Redesigning a nanobody against a SnoaL-like domain

The surface this nanobody covers takes in one face of a helix near the target's N-terminus, a neighbouring stretch of strand and nearby loops. The target is a SnoaL-like domain-containing protein from a Verrucomicrobiota bacterium, possibly just one domain of it. Every structure here, and every verdict on whether a change helps binding, comes from computation and not from measurement.

Target: MNEDAALSMLLRNLKHDQVYAKRISLDCVTFDTEEKTNAYFQFALRENHTAKCGGDPDTSPIVDRYRVYRASGKIEWLNAVEDNWQPYNRSRIK

Starting nanobody: QVQLVETGGGLVQAGGSLRLSCAASGRTSDIKTMAWFRQAPGTEREFVALIDGFGKTYYADSVKGRFVISRDNDKNMAYLQMNSLKSEDTAIYYCGAALRYVLGGLKGDDPRTYWGQGTQVTVSS

This is the structural model for those sequences.
């Protein structure tokens, strides 16, 4: 799958599972592609500090990082506390 | 590098319509998001409309229901159809293209966004 399809699939899962519903609106984020490999796309989800969304306009903190695997469509999430990639699981993402 | 050229501005009577076009060249395959901003004399540049990489559209409240953003990725074009124009719509309209996925509003000073030189829209009463 290509980059746009990979992000579309990630977004569909995040919306369906309401991962950020108590944290940040998905209308107030950006996704940056940090890495493209033969195996996966790596995305950084960042806060978008517009006037409507609030926050310090000079900052755009990372919320989470994801990998979407090109062949399988598997999603991994970076557990920043443990510094390792884990299978996407709504209950782990806090 | 991305270059953007706006066309379609001009003088129009209140209640009338204009269609703006934005032609992108350069690194067009990296464009993820396209937007329109405008600036009237003595004001800050303000967000008008955005279309994300999936075709979802977002509008400023002041233009909702009157303006329609669209894009043609094969031609590297974005469009702004402006209907029911009002004198307060008079401004220079700027096309923007961002190299990242933006799902809501875009900041005017985003460092990953390229801007055109603008096209004047003047609405007479």
């Amino acid at each position: 799958m290509n980059e746009d399809a990979a992000l579309s699939m990630l977004l569909r899962n995040l919306k369906h599972d309401q991962v950020y519903a108590k944290r940040i609106s998905l209308d107030c984020v950006t996704f940056d592609t940090e890495e493209k490999t033969n195996a996966y796309f790596q995305f950084a989800l960042r806060e978008n500090h517009t006037a409507k969304c609030g926050g310090d306009p000079d900052t755009s903190p990372i919320v989470d990082r994801y990998r979407v695997y090109r062949a399988s469509g598997k999603i991994e999430w970076l557990n920043a506390v443990e510094d390792n990639w884990q299978p996407y699981n709504r209950s782990r993402i806090k | 590098q991305v270059q953007l050229v706006e066309t379609g501005g001009g003088l129009v009577q209140a209640g009338g319509s204009l269609r703006l076009s934005c032609a992108a060249s350069g690194r067009t395959s990296d464009i993820k998001t396209m937007a329109w901003f405008r600036q009237a004399p003595g004001t800050e540049r303000e967000f008008v409309a955005l279309i994300d990489g999936f075709g979802k559209t977002y509008y400023a409240d002041s233009v909702k229901g009157r303006f329609v953003i669209s894009r043609d990725n094969d031609k590297n074009m974005a469009y702004l159809q402006m209907n029911s124009l009002k004198s307060e719509d008079t401004a220079i309209y700027y096309c923007g293209a961002a190299l990242r996925y933006v799902l809501g509003g875009l900041k005017g000073d985003d460092p990953r966004t390229y801007w055109g030189q603008g096209t004047q829209v003047t609405v007479s009463s």

Residues are numbered sequentially along each chain, not by an antibody scheme. Each step alters the parent, the best design so far. Substitutions are always in the nanobody, and the residues they touch are the target's.

1. What do Phe54Gln, Tyr101Pro and Leu103Gly do together? Phe54, in CDR2, rests on the target's Leu7, Ser8 and Leu11. In CDR3, Tyr101 touches Glu3, Leu7 and Phe31 and hydrogen-bonds to Asp4 and Phe31's backbone, while Leu103 meets Leu11 and Leu26. The predicted effect is strongly negative. No reliable complex emerges, probably because much nonpolar contact disappears and proline cannot donate a backbone hydrogen bond.

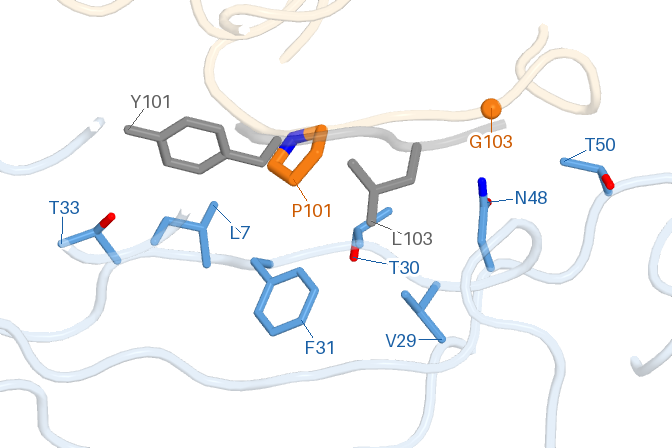
Tyr101Pro and Leu103Gly, overlaid on the parent's pose near target Leu7, Phe31 and Asn48, with old side chains gray, new ones orange and target residues blue. The close-ups each come from a single predicted structure, whose polar contacts are dashed; the description keeps to bonds found in a majority of the models.

2. How about Phe54His, Gly105Pro and Leu106Asn? Phe54 covers the target's helix, CDR3's Gly105 bonds through its backbone to Asn48, and Leu106 has no lasting contact. By the model, this variant is far less likely to bind. Its placement is uncertain; histidine may be too polar for the helix leucines.

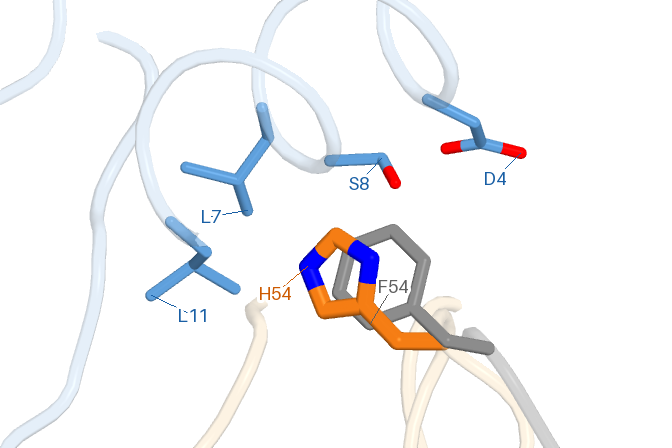
Phe54His, overlaid on the parent's pose beside target Leu7, Ser8 and Leu11.

3. What follows from Lys32Tyr, Tyr58Leu and Lys107Asp? CDR1's Lys32 forms a salt bridge with target Glu3, CDR2's Tyr58 grazes Asp27, and CDR3's Lys107 lies against Thr50 and bonds to Pro57's backbone. The set is expected to hurt badly. The model cannot settle on a complex, perhaps because both lysines lose their ability to pair with those partners.

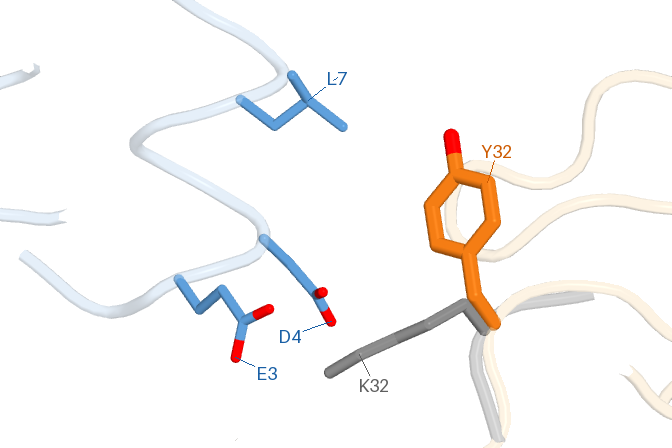
Lys32Tyr, overlaid on the parent's pose near target Glu3, Asp4 and Leu7.

4. Where do Tyr58Lys, Tyr101Met and Val102His lead? Tyr101 links the target's helix and strand, while Tyr58 brushes Asp27 and Val102 skims Val29, Thr30 and Asn48. The variant underperforms severely in silico. There is no dependable pose, though methionine plausibly misses the flat ring and hydroxyl of tyrosine.

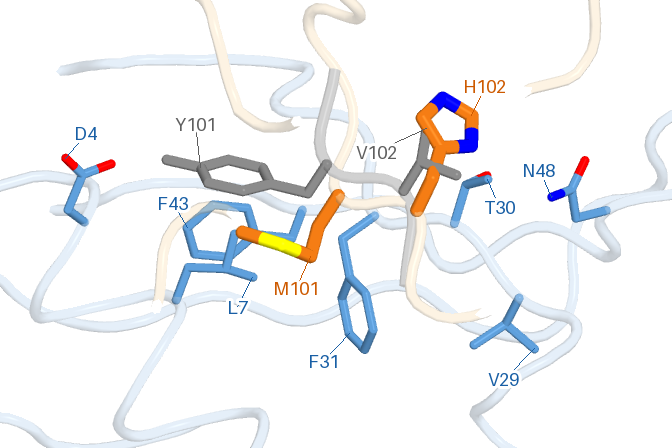
Tyr101Met and Val102His among target Asp4, Leu7, Thr30 and Phe31.

5. What of Val102Ile, Gly105Ser and Arg112Tyr, all in CDR3? Val102 lightly meets the target's strand, Gly105 bonds to Asn48, and Arg112 pairs with Asp32. These are predicted to be highly deleterious. The binding mode becomes unclear; losing the salt bridge may contribute, but no single cause stands out.

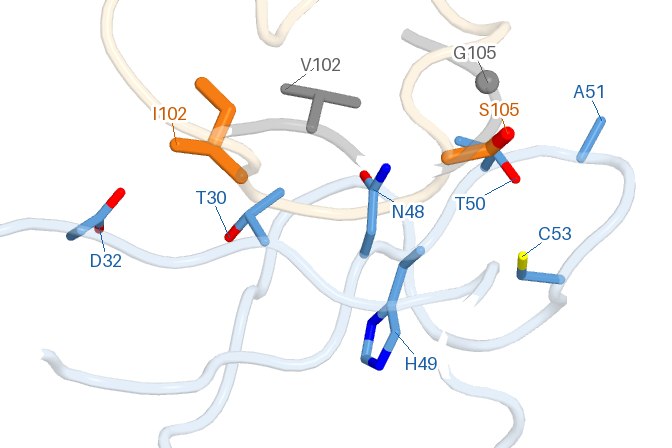
Val102Ile and Gly105Ser, overlaid on the parent's pose near target Thr30, Asn48 and Thr50.

6. How does the nanobody respond to Phe54Gly, Val102Gln and Leu103Phe? Phe54 and Leu103 share the target's Leu11, and Val102 sits loosely by Thr30. Binding becomes much less likely, by the model. No trustworthy complex results. Glycine presumably leaves the helix uncovered, and phenylalanine may fit poorly in leucine's place.

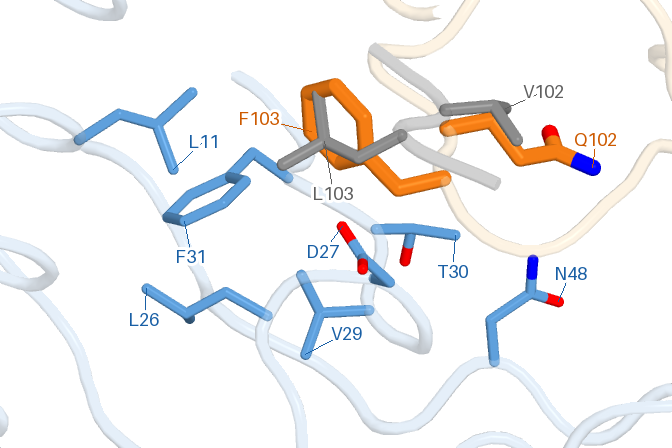
Leu103Phe and Val102Gln near target Leu11, Leu26, Thr30 and Phe31.

7. What happens with Leu103Val, Gly105Tyr and Leu106Pro? Leu103 reaches target Leu11 and Leu26, Gly105 holds Asn48, and Leu106 has no steady partner. The predicted effect is sharply negative. The pose is unresolved, possibly because valine falls short of the leucines while the other two substitutions reshape the loop.

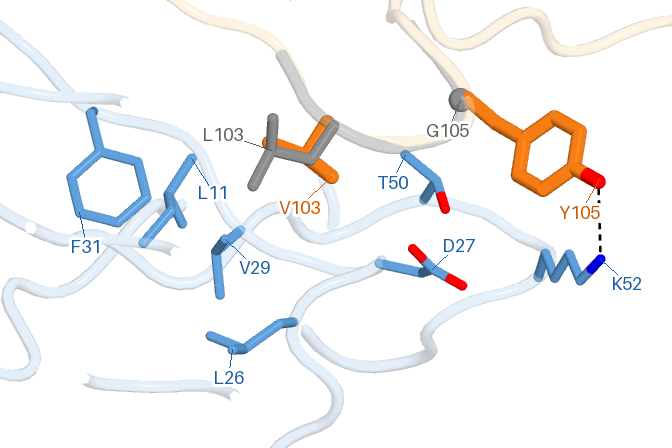
Leu103Val and Gly105Tyr near target Leu11, Leu26 and Thr50.

8. And Tyr101Met, Gly104Asn and Leu106His? Tyr101 engages target Asp4, Leu7 and Phe31, Gly104 grazes Asp27, and Leu106 makes no regular contact. In silico, this falls far below the parent. Again no credible complex appears. Sharing Tyr101Met with step 4 casts suspicion on it without isolating it.

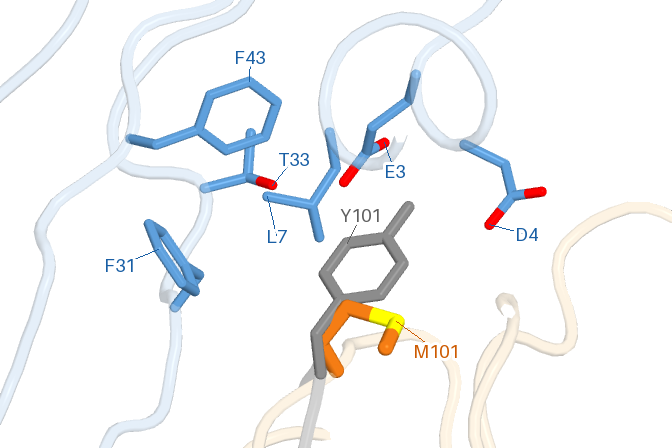
Tyr101Met beside target Asp4, Leu7 and Phe31.

9. What comes of Asp52Leu, Gly53Ser and Tyr58His, all in CDR2? Asp52 and Gly53 have no steady contacts, and Tyr58 brushes target Asp27. The combination is predicted to be strongly beneficial and becomes the parent. Ser53 hydrogen-bonds to Asp4, Leu52 finds no lasting partner, and His58 still only brushes Asp27. The nanobody's Lys56 takes over the Leu11 contact from Phe54. The new bond may help, as may removing a negative charge from a loop facing acidic residues, but the credit is shared.

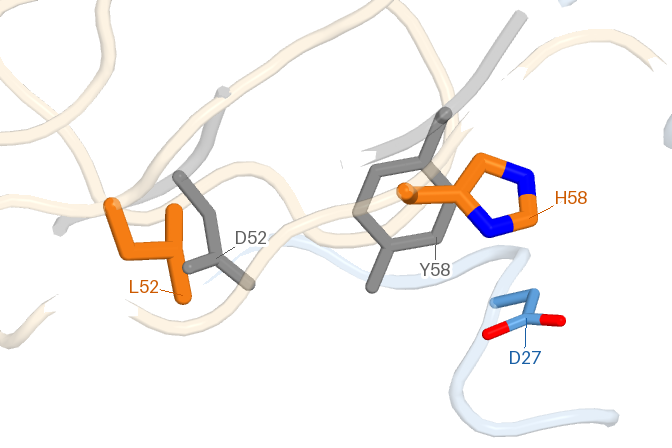
Tyr58His and Asp52Leu, with target Asp27.

10. How do Arg100Glu, Gly105Pro and Lys107Arg fare? CDR3's Arg100 bonds to target Thr30 and pairs with Asp32, near the like-charged Arg46. Gly105 holds Asn48, and Lys107 meets Thr50 and Pro57. The set is expected to hurt. Glu100 still touches Thr30 but loses both bonds and sits near negative Asp32. Pro105 keeps the Asn48 bond, and Arg107 keeps the Pro57 bond while leaving Thr50. The lost contacts may contribute.

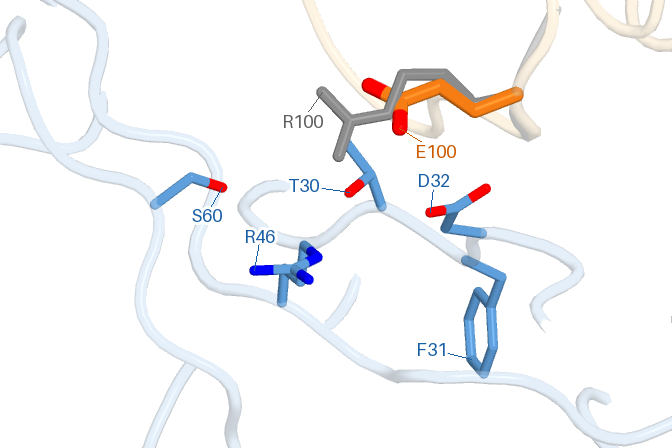
Arg100Glu near target Thr30, Asp32 and Arg46.

11. What do Ser53Glu, Phe54Tyr and Arg100Leu bring? Ser53 bonds to target Asp4, Phe54 now lies over Asp4, Leu7 and Ser8, and Arg100 engages Thr30 and Asp32. The model finds this variant far less likely to bind. It has no clear pose; Glu53 probably repels Asp4, and leucine's side chain cannot hydrogen-bond to Thr30.

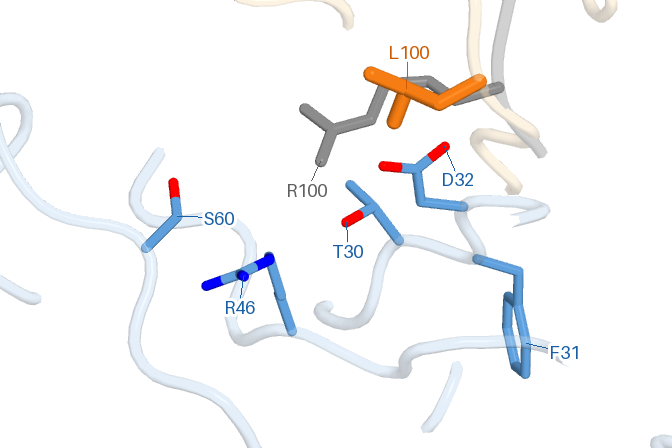
Arg100Leu near target Thr30, Asp32 and Arg46.

12. What about Asp30Ala, Tyr101Phe and Gly105Phe? CDR1's Asp30 skims target Lys36, Tyr101 bonds to Asp4 and Phe31, and Gly105 bonds to Asn48. The variant underperforms in silico. Phe101 keeps the ring contacts and backbone bond but loses the Asp4 bond, a plausible cost of removing the hydroxyl. Ala30 has no steady contact, while Phe105 retains Asn48 and adds the target's Lys52 and Cys53. More contact need not mean a better design.

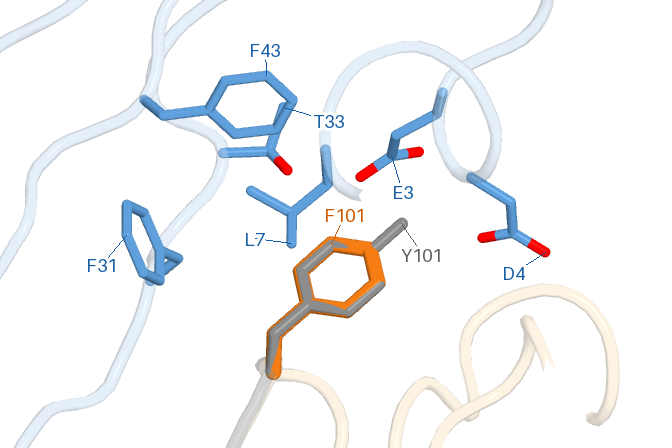
Tyr101Phe beside target Asp4, Leu7 and Phe31.

13. Where do Ser53Asn, Tyr101Gly and Gly104Phe leave the design? Ser53 and Tyr101 both bond to target Asp4, and in this parent Gly104 bonds backbone to backbone with Asp27. The predicted effect is heavily negative. No convincing complex forms, perhaps because glycine leaves a hole where the tyrosine ring lay.

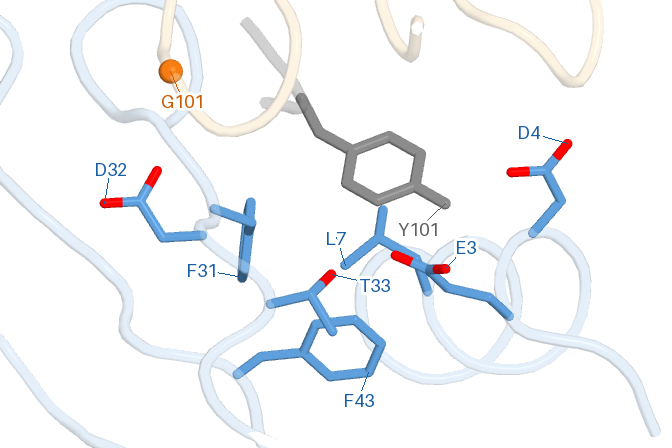
Tyr101Gly, overlaid on the parent's pose near target Asp4, Leu7 and Phe31.

14. What results from Ser53His, Phe54Tyr and Gly104Lys? The first two positions meet the target's helix around Asp4, and Gly104 holds Asp27's backbone. The trio is predicted to be deleterious. His53 keeps the Asp4 bond, Tyr54 loses Ser8, and Lys104 trades the backbone bond for a salt bridge to Asp27. The nanobody's Lys56 and Val102 lose Leu11 and Thr30 respectively, suggesting that the larger side chains disturb the fit.

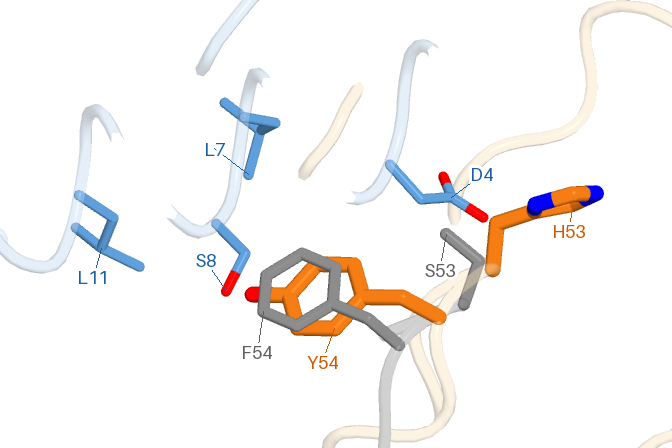
Phe54Tyr and Ser53His against target Asp4, Leu7, Ser8 and Leu11.

15. How do Ser53Gly, Phe54Leu and Leu103Arg play out? Ser53 and Phe54 hold the target's helix, and Leu103 nestles among Leu11, Leu26, Val29 and Phe31. They are expected to hurt greatly. Arg103 gains a salt bridge to Asp27 and hydrogen bonds to Leu26, Val29 and Asn48, but leaves Phe31. Gly53 loses the Asp4 bond, Leu54 slips from Leu7 and Ser8, and the nanobody's Lys56 leaves Leu11. The polar gains apparently cannot repay these losses.

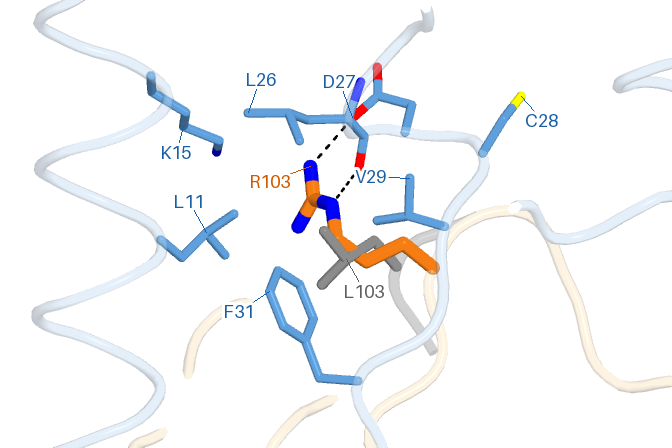
Leu103Arg among target Leu11, Leu26, Asp27 and Phe31.

16. What is the effect of Phe54Asp, Arg100Gln and Val102Gly? Phe54 covers target Asp4, Leu7 and Ser8, while Arg100 and Val102 both touch Thr30. The variant underperforms by a wide margin in silico. It cannot be placed reliably, and aspartate seems ill suited to a spot between an acid and a leucine.

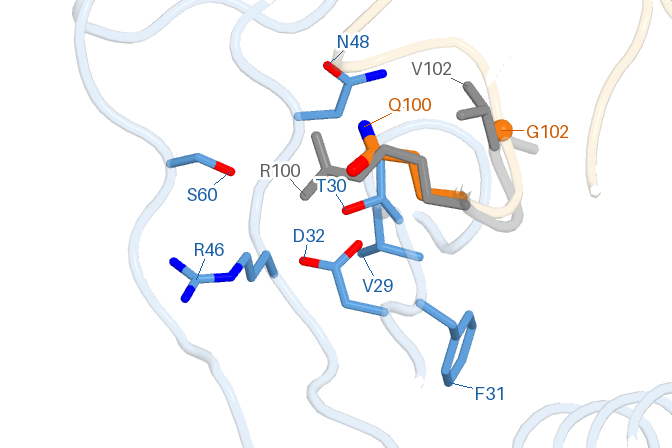
Arg100Gln and Val102Gly, overlaid on the parent's pose near target Thr30, Asp32 and Asn48.

17. What do Arg100Glu, Lys107Arg and Thr113Val yield? Arg100 engages target Thr30 and Asp32, Lys107 meets Thr50 and Pro57, and CDR3's Thr113 has no steady contact. The predicted effect is positive, making this the parent. Glu100 bonds to Thr30 despite nearby Asp32, Arg107 rests on Thr50 and Pro57 without the hydrogen bond, and Val113 stays clear. The nanobody's Leu103 gains a backbone bond with Val29, and its Arg112 switches from Asp32 to Asn48, so CDR3 may sit better overall. Step 10 shares two of these substitutions, so its Pro105 may hurt, Val113 may help, or both.

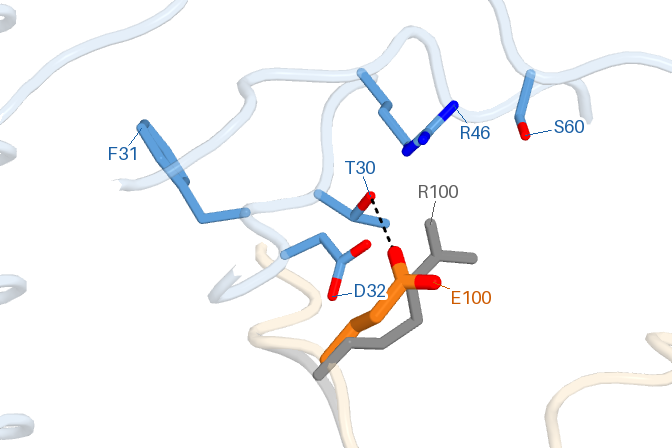
Arg100Glu beside target Thr30, Asp32 and Arg46.

18. What follows Ser53Ile, Tyr101Asp and Arg112Tyr? Ser53 and Tyr101 bond to target Asp4, and Arg112 bonds to Asn48. The nanobody is much less likely to bind, by the model. Its pose is indeterminate; plausibly Asp4 loses two donors and gains a repelling neighbour.

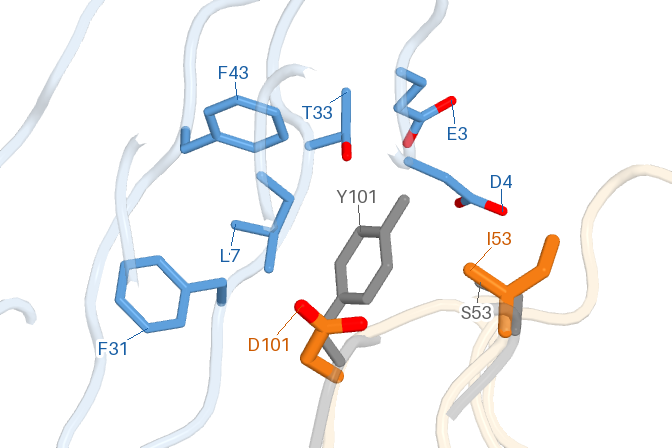
Tyr101Asp and Ser53Ile, overlaid on the parent's pose near target Asp4, Leu7 and Phe31.

19. And what of Phe54Ala, Leu103Arg and Gly105Tyr? Phe54 covers the target's helix, Leu103 fills the patch around Leu11 and Phe31, and Gly105 holds Asn48. These are predicted to be severely deleterious. No firm binding mode remains, likely because two nonpolar anchors go at once.

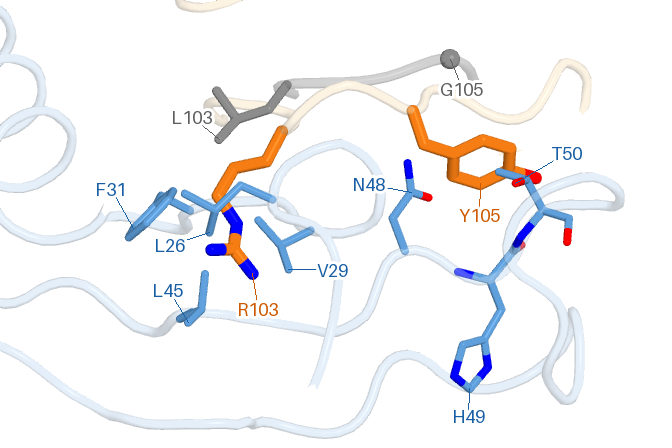
Leu103Arg and Gly105Tyr, overlaid on the parent's pose near target Leu26, Phe31 and Asn48.

The best design comes from step 17 and carries Asp52Leu, Gly53Ser, Tyr58His, Arg100Glu, Lys107Arg and Thr113Val. It far outperforms the start in silico, with a confidently modelled interface.

Final nanobody: QVQLVETGGGLVQAGGSLRLSCAASGRTSDIKTMAWFRQAPGTEREFVALILSFGKTHYADSVKGRFVISRDNDKNMAYLQMNSLKSEDTAIYYCGAALEYVLGGLRGDDPRVYWGQGTQVTVSS

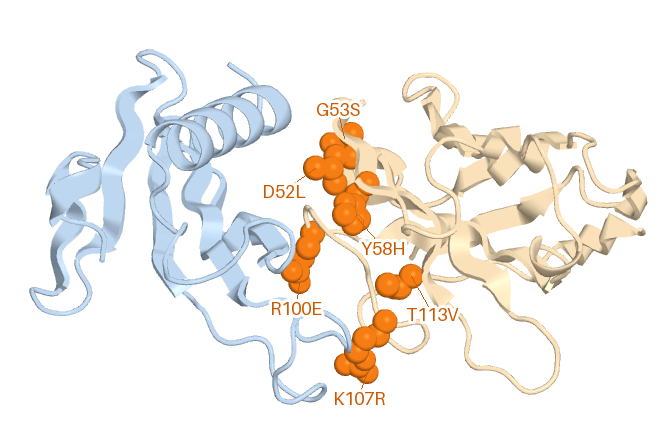
The final complex, with the target pale blue, the nanobody pale orange and the side chains that differ from the start as orange spheres.

What does this target want? Since substitutions always come in threes, preferences at single positions are inferences. The predictions favor three anchors on the nanobody: phenylalanine at 54 over the target's Leu7 and Ser8, tyrosine at 101 joining Asp4 to Leu7 and Phe31, and leucine at 103 among Leu11, Leu26, Val29 and Phe31. They also favor backbone bonds from 101, 103, 104 and 105 to the target's Phe31, Val29, Asp27 and Asn48, with glycine kept at 104 and 105.

Around that core, the favored design has lysine at 32 for the target's Glu3, a small hydrogen-bond donor at 53 for Asp4, and lysine at 56 along Leu11. It has a polar partner for Thr30 at 100, with valine at 102 beside it, and arginines at 107 and 112 for the loops carrying Thr50, Pro57 and Asn48. A salt bridge to the target's Asp32 appears dispensable. The predictions argue against shrinking or charging the anchors, placing acids beside the target's Asp4, and giving up nonpolar fit or backbone bonds for a new salt bridge.